Design review of a minibinder against a Coriobacteriia ASCH domain-containing protein

Target sequence: MKAISVLPIWGTFFLFGAKSIECRTWQTSHRGDLLICTSSRREPGGISGHAVCVAKLVDIVPFRKKHLELACMDEMPAKPSYAWILEDVRLIRPFPVKGKLRIYEVDEPVEVMSEPVANLSRRAEKEALDVINELYFPLVHFGDDPDARELWS

Starting binder, 82 residues: MKRKFFGKDDASLIMQAYYAVSILLKNGDVDSLSDEAIEIIRKFMDLLKEMDEDLYEEFISYLKSGDLDGFYRFVFRLLRGR

Here is the predicted structure of the unmutated complex.
Amino acid sequence: MKAISVLPIWGTFFLFGAKSIECRTWQTSHRGDLLICTSSRREPGGISGHAVCVAKLVDIVPFRKKHLELACMDEMPAKPSYAWILEDVRLIRPFPVKGKLRIYEVDEPVEVMSEPVANLSRRAEKEALDVINELYFPLVHFGDDPDARELWS
Amino acid sequence: MKRKFFGKDDASLIMQAYYAVSILLKNGDVDSLSDEAIEIIRKFMDLLKEMDEDLYEEFISYLKSGDLDGFYRFVFRLLRGR
């Protein structure tokens, strides 16, 4: 499956259905399934070094002010950029990935664990939260201290 | 829901508060929390007040009632922006 790496907190925005636009200075001809992986950078409140969700890349257009909300950005990018339009962001069973630059292949099987997170019914929302609490939360970093999560578990 | 202050640092704080508050509500004992966890909850309360006083009061209602599932749904809405 084609994959890209994002910073861990951008991954968190995807998981909760807030983010469905990725902002990049570059494009791809790829369309369809896109595995969202998080980089190895430690960011408190995020998951590092994992495949965290799958989406459908449906279009890439010049980034405009109208894309800010679904990109979870509060200001325009400093450089001319593209909006990668994603649909059907879905939770998966997360697995370790060694991220690479740009687009890369991930050969591990992908197990989808939710309906698309953007338009959940109340029942499907409960199911998605159960997946987050059981599969994702054990992986989340806490505080700036590398051992902070261990102090609470 | 307003998104005035909702960037990466806010999402980081919200996710850390989500875990800290879940421990507090599951254990029912503030003494089970580290000083860092207590400070994160304090910062989260300040963020909610800054965003919308009604959000702050809703959060306080979950703390007072011990409603863990209500708190989980609240954070899901908060991070989704609705």

The site was a largely hydrophobic surface with polar edges. The binder's first helix lay across the target's Phe13, Phe16, Pro44, Phe137 and Phe142 and reached its Trp152. The binder's fourth helix met the target's Phe16, the loop around Val117 and the helix bearing Glu125 and Asn133. All structures and binding outcomes here were computed, and none was measured. Each trial mutated the template, meaning the best binder up to that point.

Trial 1 combined Gly7→Thr in a loop with Gln16→Lys and Ala20→Lys in the first helix, and was predicted to leave binding about unchanged. Lys16 kept the target's Phe142 but lost the glutamine's contact with Pro44 and hydrogen bond to the Gly143 backbone. Lys20 traded the target's Trp152 for a salt bridge with Asp145, and the binder's Ile23 and Ala37 also left that tryptophan. Gains and losses may have cancelled, and the template stayed.

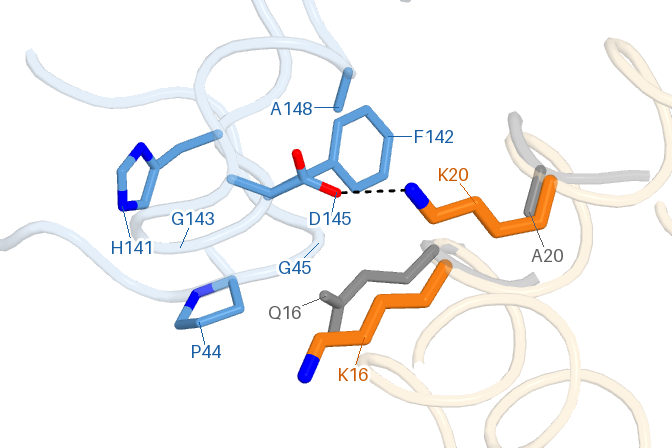
Gln16→Lys and Ala20→Lys near the target's Pro44, Phe142, Gly143 and Asp145, with old side chains gray, new ones orange and target residues blue. Throughout, dashed lines are the polar contacts of just the one model drawn; the discussion ignores those that don't recur across predictions.

In trial 2, Ala20→Phe and Arg80→Tyr were predicted to weaken binding severely. No reliable complex emerged. Ala20 had rested against the target's Trp152, while Arg80, in the fourth helix, had bonded to the backbone of the target's Val117 and Ala118 and paired with Glu125. Crowding at the first position or lost polar bonds at the second could have been responsible.

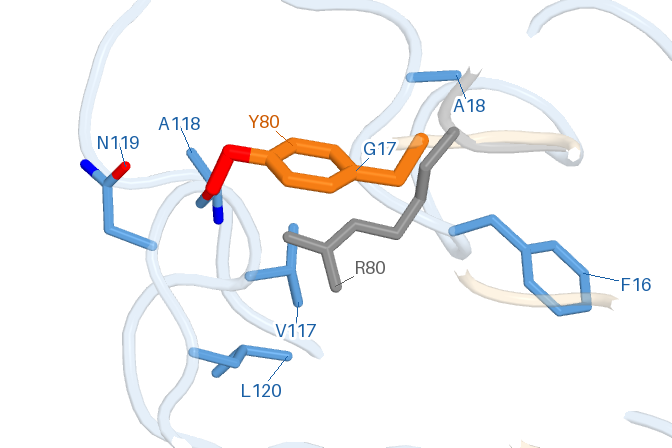
Arg80→Tyr beside the target's Phe16, Gly17, Val117 and Ala118.

Trial 3 brought Phe5→Ile, Gln16→Leu and Tyr18→Arg, which together were predicted to be helpful. Ile5, on the first strand, grazed the target's Met73, where phenylalanine had made no lasting contact. Leu16 still lay against the target's Pro44 and Phe142 but could not bond to Gly143. Arg18 preserved the tyrosine's hydrogen bond to the target's Asn133, without its packing on Phe137. These contacts did not explain the gain. All three mutations entered the template.

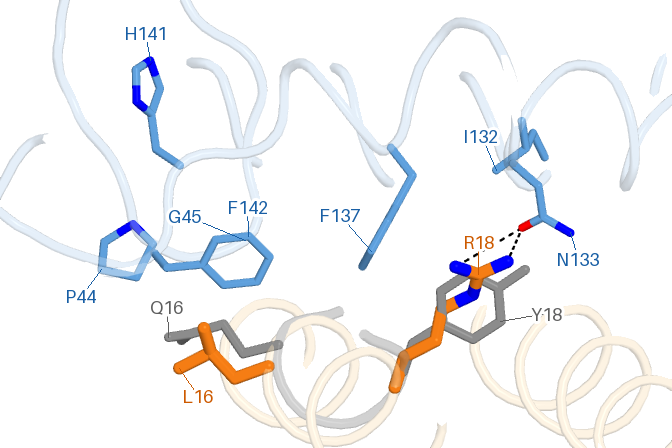
Gln16→Leu and Tyr18→Arg with the target's Pro44, Asn133, Phe137 and Phe142.

Glu36→Ala, alone in trial 4, was predicted to be harmful. The glutamate, in the second helix, had no persistent partner on the target, and the alanine only brushed the target's Leu151. However, the binder's Ile40 lost contact with the target's Trp152, suggesting an indirect effect on how this helix sat.

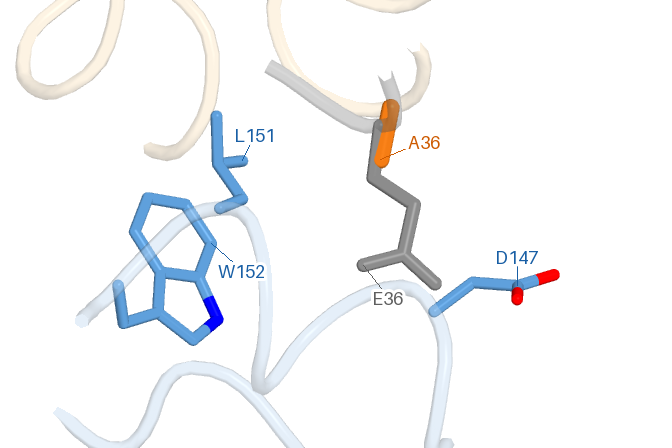
Glu36→Ala near the target's Asp147, Leu151 and Trp152.

Trial 5 paired Ala11→Lys with Ala20→Ser, and predicted binding fell sharply. The variant could not be placed with confidence. These first-helix alanines had faced the target's Phe13 and Trp152 respectively, so polar replacements may have been poorly suited to the aromatic rings.

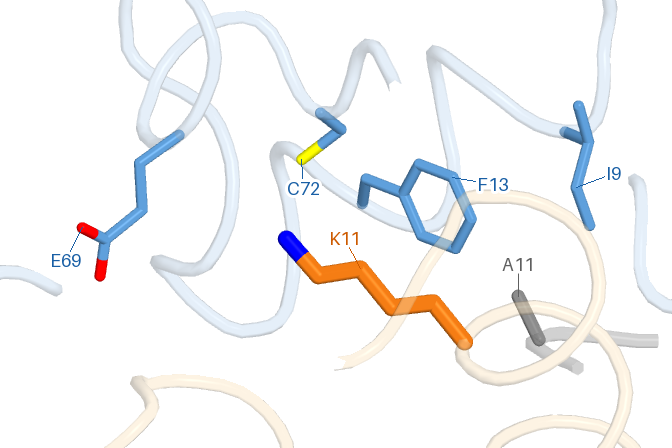
Ala11→Lys among the target's Ile9, Phe13, Glu69 and Cys72.

For trial 6, Arg3→Lys, Ala11→Leu and Tyr72→Leu were predicted to weaken binding. Lys3 gained a salt bridge with the target's Glu69, and Leu11 reached beyond Phe13 to the target's Ile9 and Thr12. Leu72, though, only skimmed the target's Asn133, against which the tyrosine had packed. The binder's Ile23, Ala37 and Ile40 all left the target's Trp152, a loss that may have outweighed the additions.

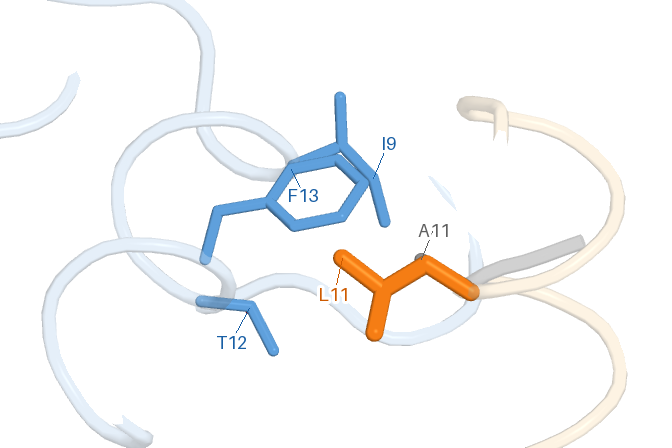
Ala11→Leu against the target's Ile9, Thr12 and Phe13.

Trial 7 tested Leu16→Phe with Arg80→Leu, a pair predicted to be very harmful. It gave no dependable binding mode. Leu80 could not supply the arginine's side-chain hydrogen bonds to the target's Val117 and Ala118, and a ring at position 16 may have fitted badly between the target's Pro44 and Phe142.

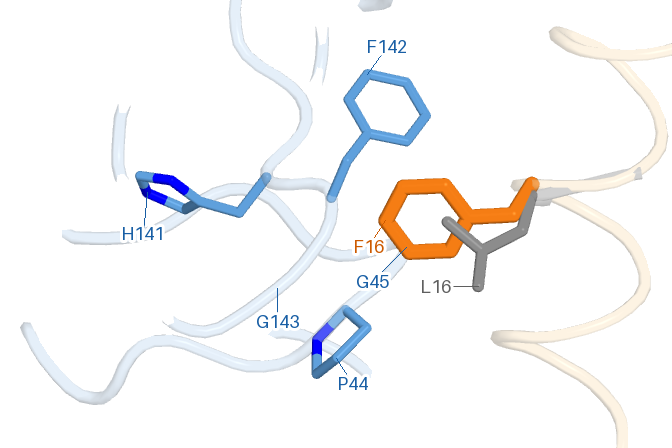
Leu16→Phe near the target's Pro44, Phe142 and Gly143, with the variant laid onto the earlier design's pose.

Trial 8 changed the fourth helix through Tyr72→Ile, Arg73→Tyr and Phe76→Ile, and the set was predicted to be harmful. Ile72 stayed on the target's Asn133, while Tyr73 improved on the arginine's faint contacts by packing on Leu129 and bonding to Asp130. Ile76 gained the target's Phe137 but lost Leu120 and Glu125. The smaller side chain may have filled this hollow less well than phenylalanine.

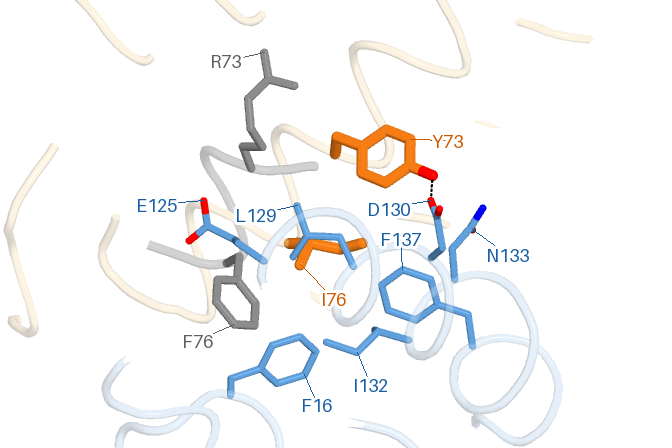
Phe76→Ile and Arg73→Tyr with the target's Phe16, Glu125, Leu129, Asp130 and Phe137.

In trial 9, Phe6→Leu, Lys8→Asp and Leu79→Trp were predicted to weaken binding greatly. No credible complex was obtained. Lys8 had lain along the target's Ile9 and Trp10 and paired with Glu43, which aspartate would be expected to repel. The other mutations disturbed packing partners of the target's Phe13 and Phe16, so the cause remained open.

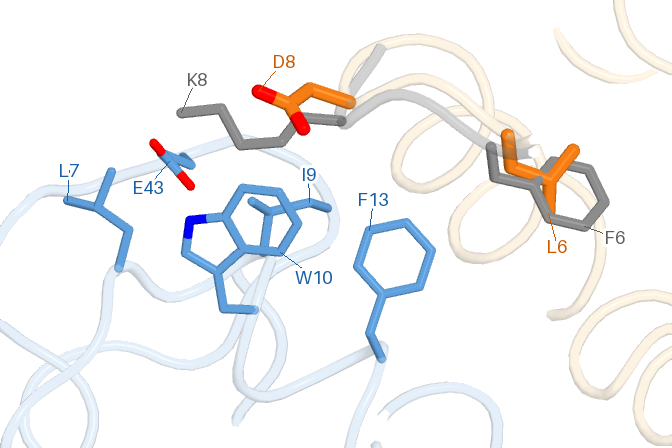
Lys8→Asp and Phe6→Leu near the target's Ile9, Trp10, Phe13 and Glu43.

Trial 10 made only Ala11→Gln, which was predicted to be highly harmful. The binder's placement became uncertain. Taken with the lysine and leucine variants, this suggested that the spot against the target's Phe13 preferred a small nonpolar side chain.

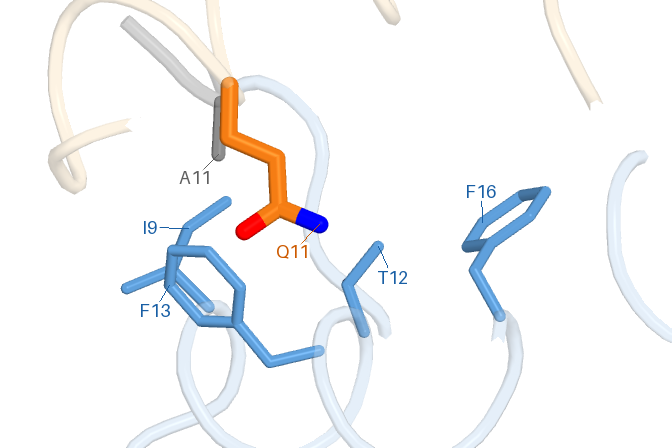
Ala11→Gln beside the target's Ile9, Thr12, Phe13 and Phe16.

Arg3→Phe, Ile5→Leu and Arg80→Tyr made up trial 11 and were predicted to weaken binding drastically. The binder shifted on the target. Phe3 found no stable partner, and Leu5 settled on the target's Phe13. Tyr80 bonded to the backbone of the target's Leu15 instead of Val117 and Ala118. Meanwhile the binder's Ile23, Ala37 and Ile40 lost the target's Trp152, and the new contacts apparently did not compensate.

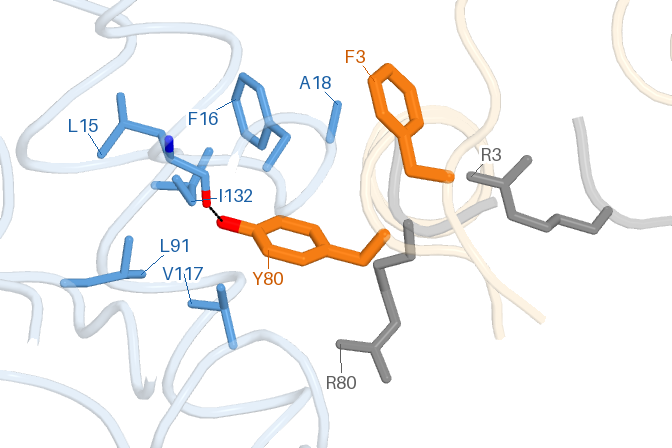
Arg80→Tyr and Arg3→Phe, with the target's Leu15, Phe16 and Val117 drawn and the old binder laid onto the new pose.

Trial 12 tried Ala20→Val by itself, with a steep drop in predicted binding. No trustworthy pose remained, although the alanine had touched the target's Trp152 only lightly. Size alone seemed an incomplete explanation, since lysine had been tolerated in trial 1. A flexible chain can perhaps bend away, whereas valine branches close to the backbone and is also less suited to helices.

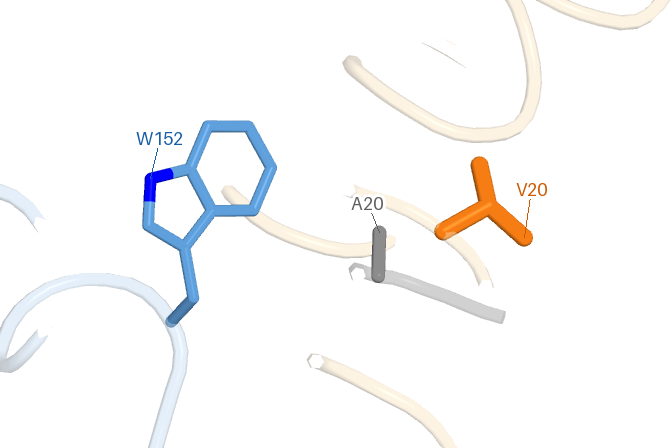
Ala20→Val next to the target's Trp152, with the variant laid onto the earlier design's pose.

In trial 13, Leu16→Gln was predicted to strengthen binding. The restored glutamine kept the target's Pro44 and Phe142, reached Trp152 and again bonded to the Gly143 backbone. The binder's Ser34 and Glu36 also engaged that tryptophan. Glutamine probably suited a spot offering both nonpolar surface and exposed backbone, and it joined the template. The reversal implied that the gain in trial 3 had come from Ile5, Arg18 or both.

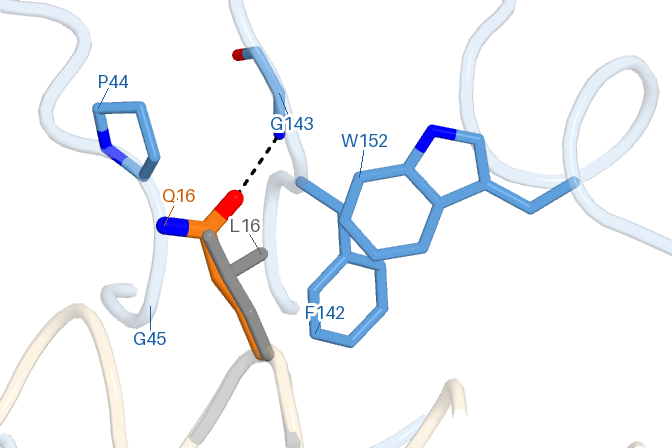
Leu16→Gln with the target's Pro44, Phe142, Gly143 and Trp152.

Trial 14 introduced Lys8→Arg and Gln16→Trp, predicted to be severely harmful. The binder adopted a different pose, in which Arg8 lacked the salt bridge to the target's Glu43. Trp16 left the target's Pro44 and Gly143 and spread over a patch including Phe16, Phe137 and Val140. Its bulk may have forced the rearrangement, and its extensive packing did not rescue the design.

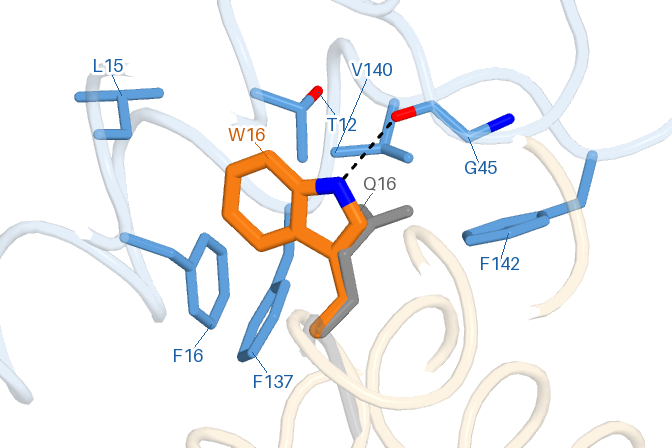
Gln16→Trp among the target's Thr12, Phe16, Phe137 and Phe142, with the old binder laid onto the new pose.

Met51→Ile and Arg80→Gln, in trial 15, were predicted to be helpful. Position 51, in the second helix, had no regular target contact before or after. Gln80 retained hydrogen bonds to the backbone of the target's Phe16 and Val117, gave up Ala118 and added packing on Gly17. The binder's Arg77 formed a salt bridge with the target's Glu125. A compact amide plausibly suited this backbone-lined spot, though Ile51 could have contributed through the fold. Both were carried forward.

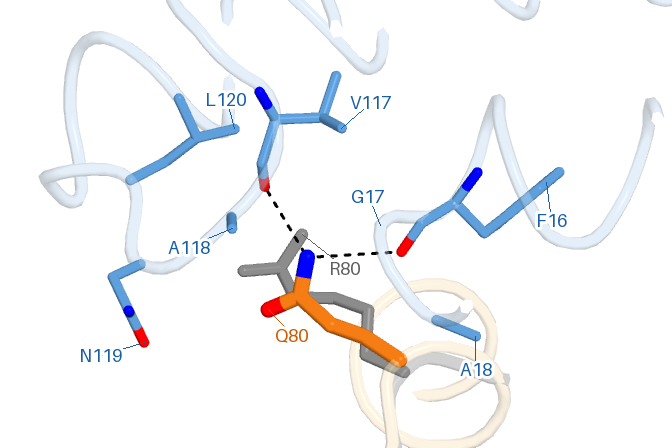
Arg80→Gln beside the target's Phe16, Gly17, Val117 and Ala118.

Trial 16 combined Tyr19→Asn and Lys26→Arg and was predicted to weaken binding greatly. Position 26 made no steady contact with either side chain. Asn19 still touched the target's Phe137 and Trp152, but lost the tyrosine's packing on Phe142 and Arg149 and its bond to the Arg149 backbone. The binder's Phe6 also left the target's Phe13. Removing the ring from this aromatic cluster was the likelier cause.

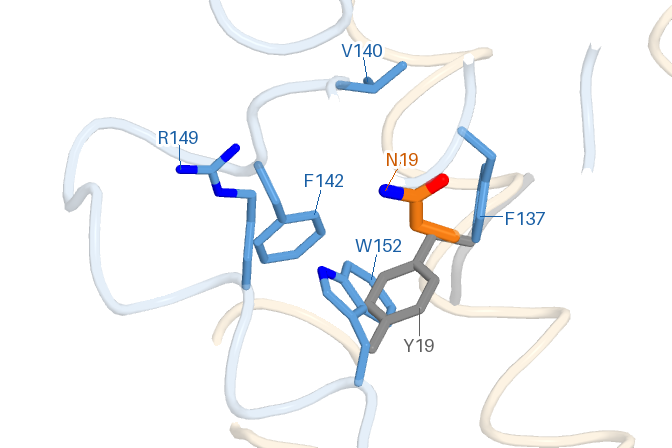
Tyr19→Asn with the target's Phe137, Phe142, Arg149 and Trp152.

The best design came from trial 15 and carried Phe5→Ile, Tyr18→Arg, Met51→Ile and Arg80→Gln. It had a confidently modelled interface and was predicted to bind far more strongly than the starting binder.

Final sequence: MKRKIFGKDDASLIMQARYAVSILLKNGDVDSLSDEAIEIIRKFMDLLKEIDEDLYEEFISYLKSGDLDGFYRFVFRLLQGR

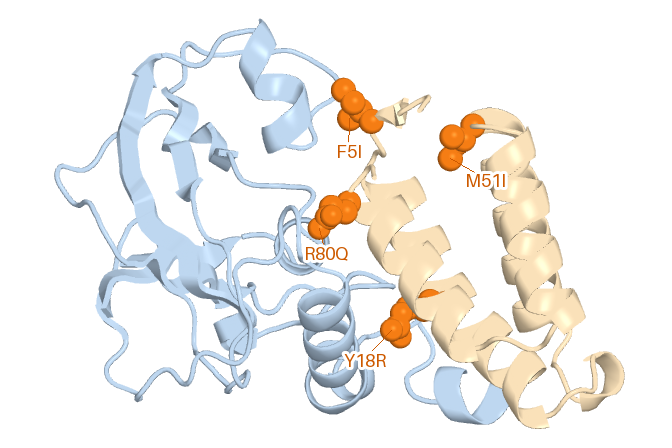
The final complex, with the target pale blue, the binder pale orange and side chains that differ from the start as orange spheres.

Overall, the predictions favored a first helix with small alanines at binder positions 11 and 20, facing the target's Phe13 and Trp152, and glutamine at 16 beside the target's Pro44 and Phe142. The best design also held Met15 and Tyr19 against the target's aromatic residues, Lys8 opposite its Glu43 and Arg18 bonded to its Asn133. On the fourth helix, the favored arrangement had Phe76 covering the target's Phe16 and Leu120, with a flexible hydrogen-bond donor at 80, glutamine or arginine, reaching the target's backbone.

The clearest single mutations to avoid were glutamine at binder position 11, valine at 20 and alanine at 36. Evidence from combined mutations also argued against aromatic rings at 16 or 80, an acid at 8 and a small polar residue at 19. Losing the packing around the target's Trp152 often accompanied weaker predicted binding, even when new contacts appeared elsewhere.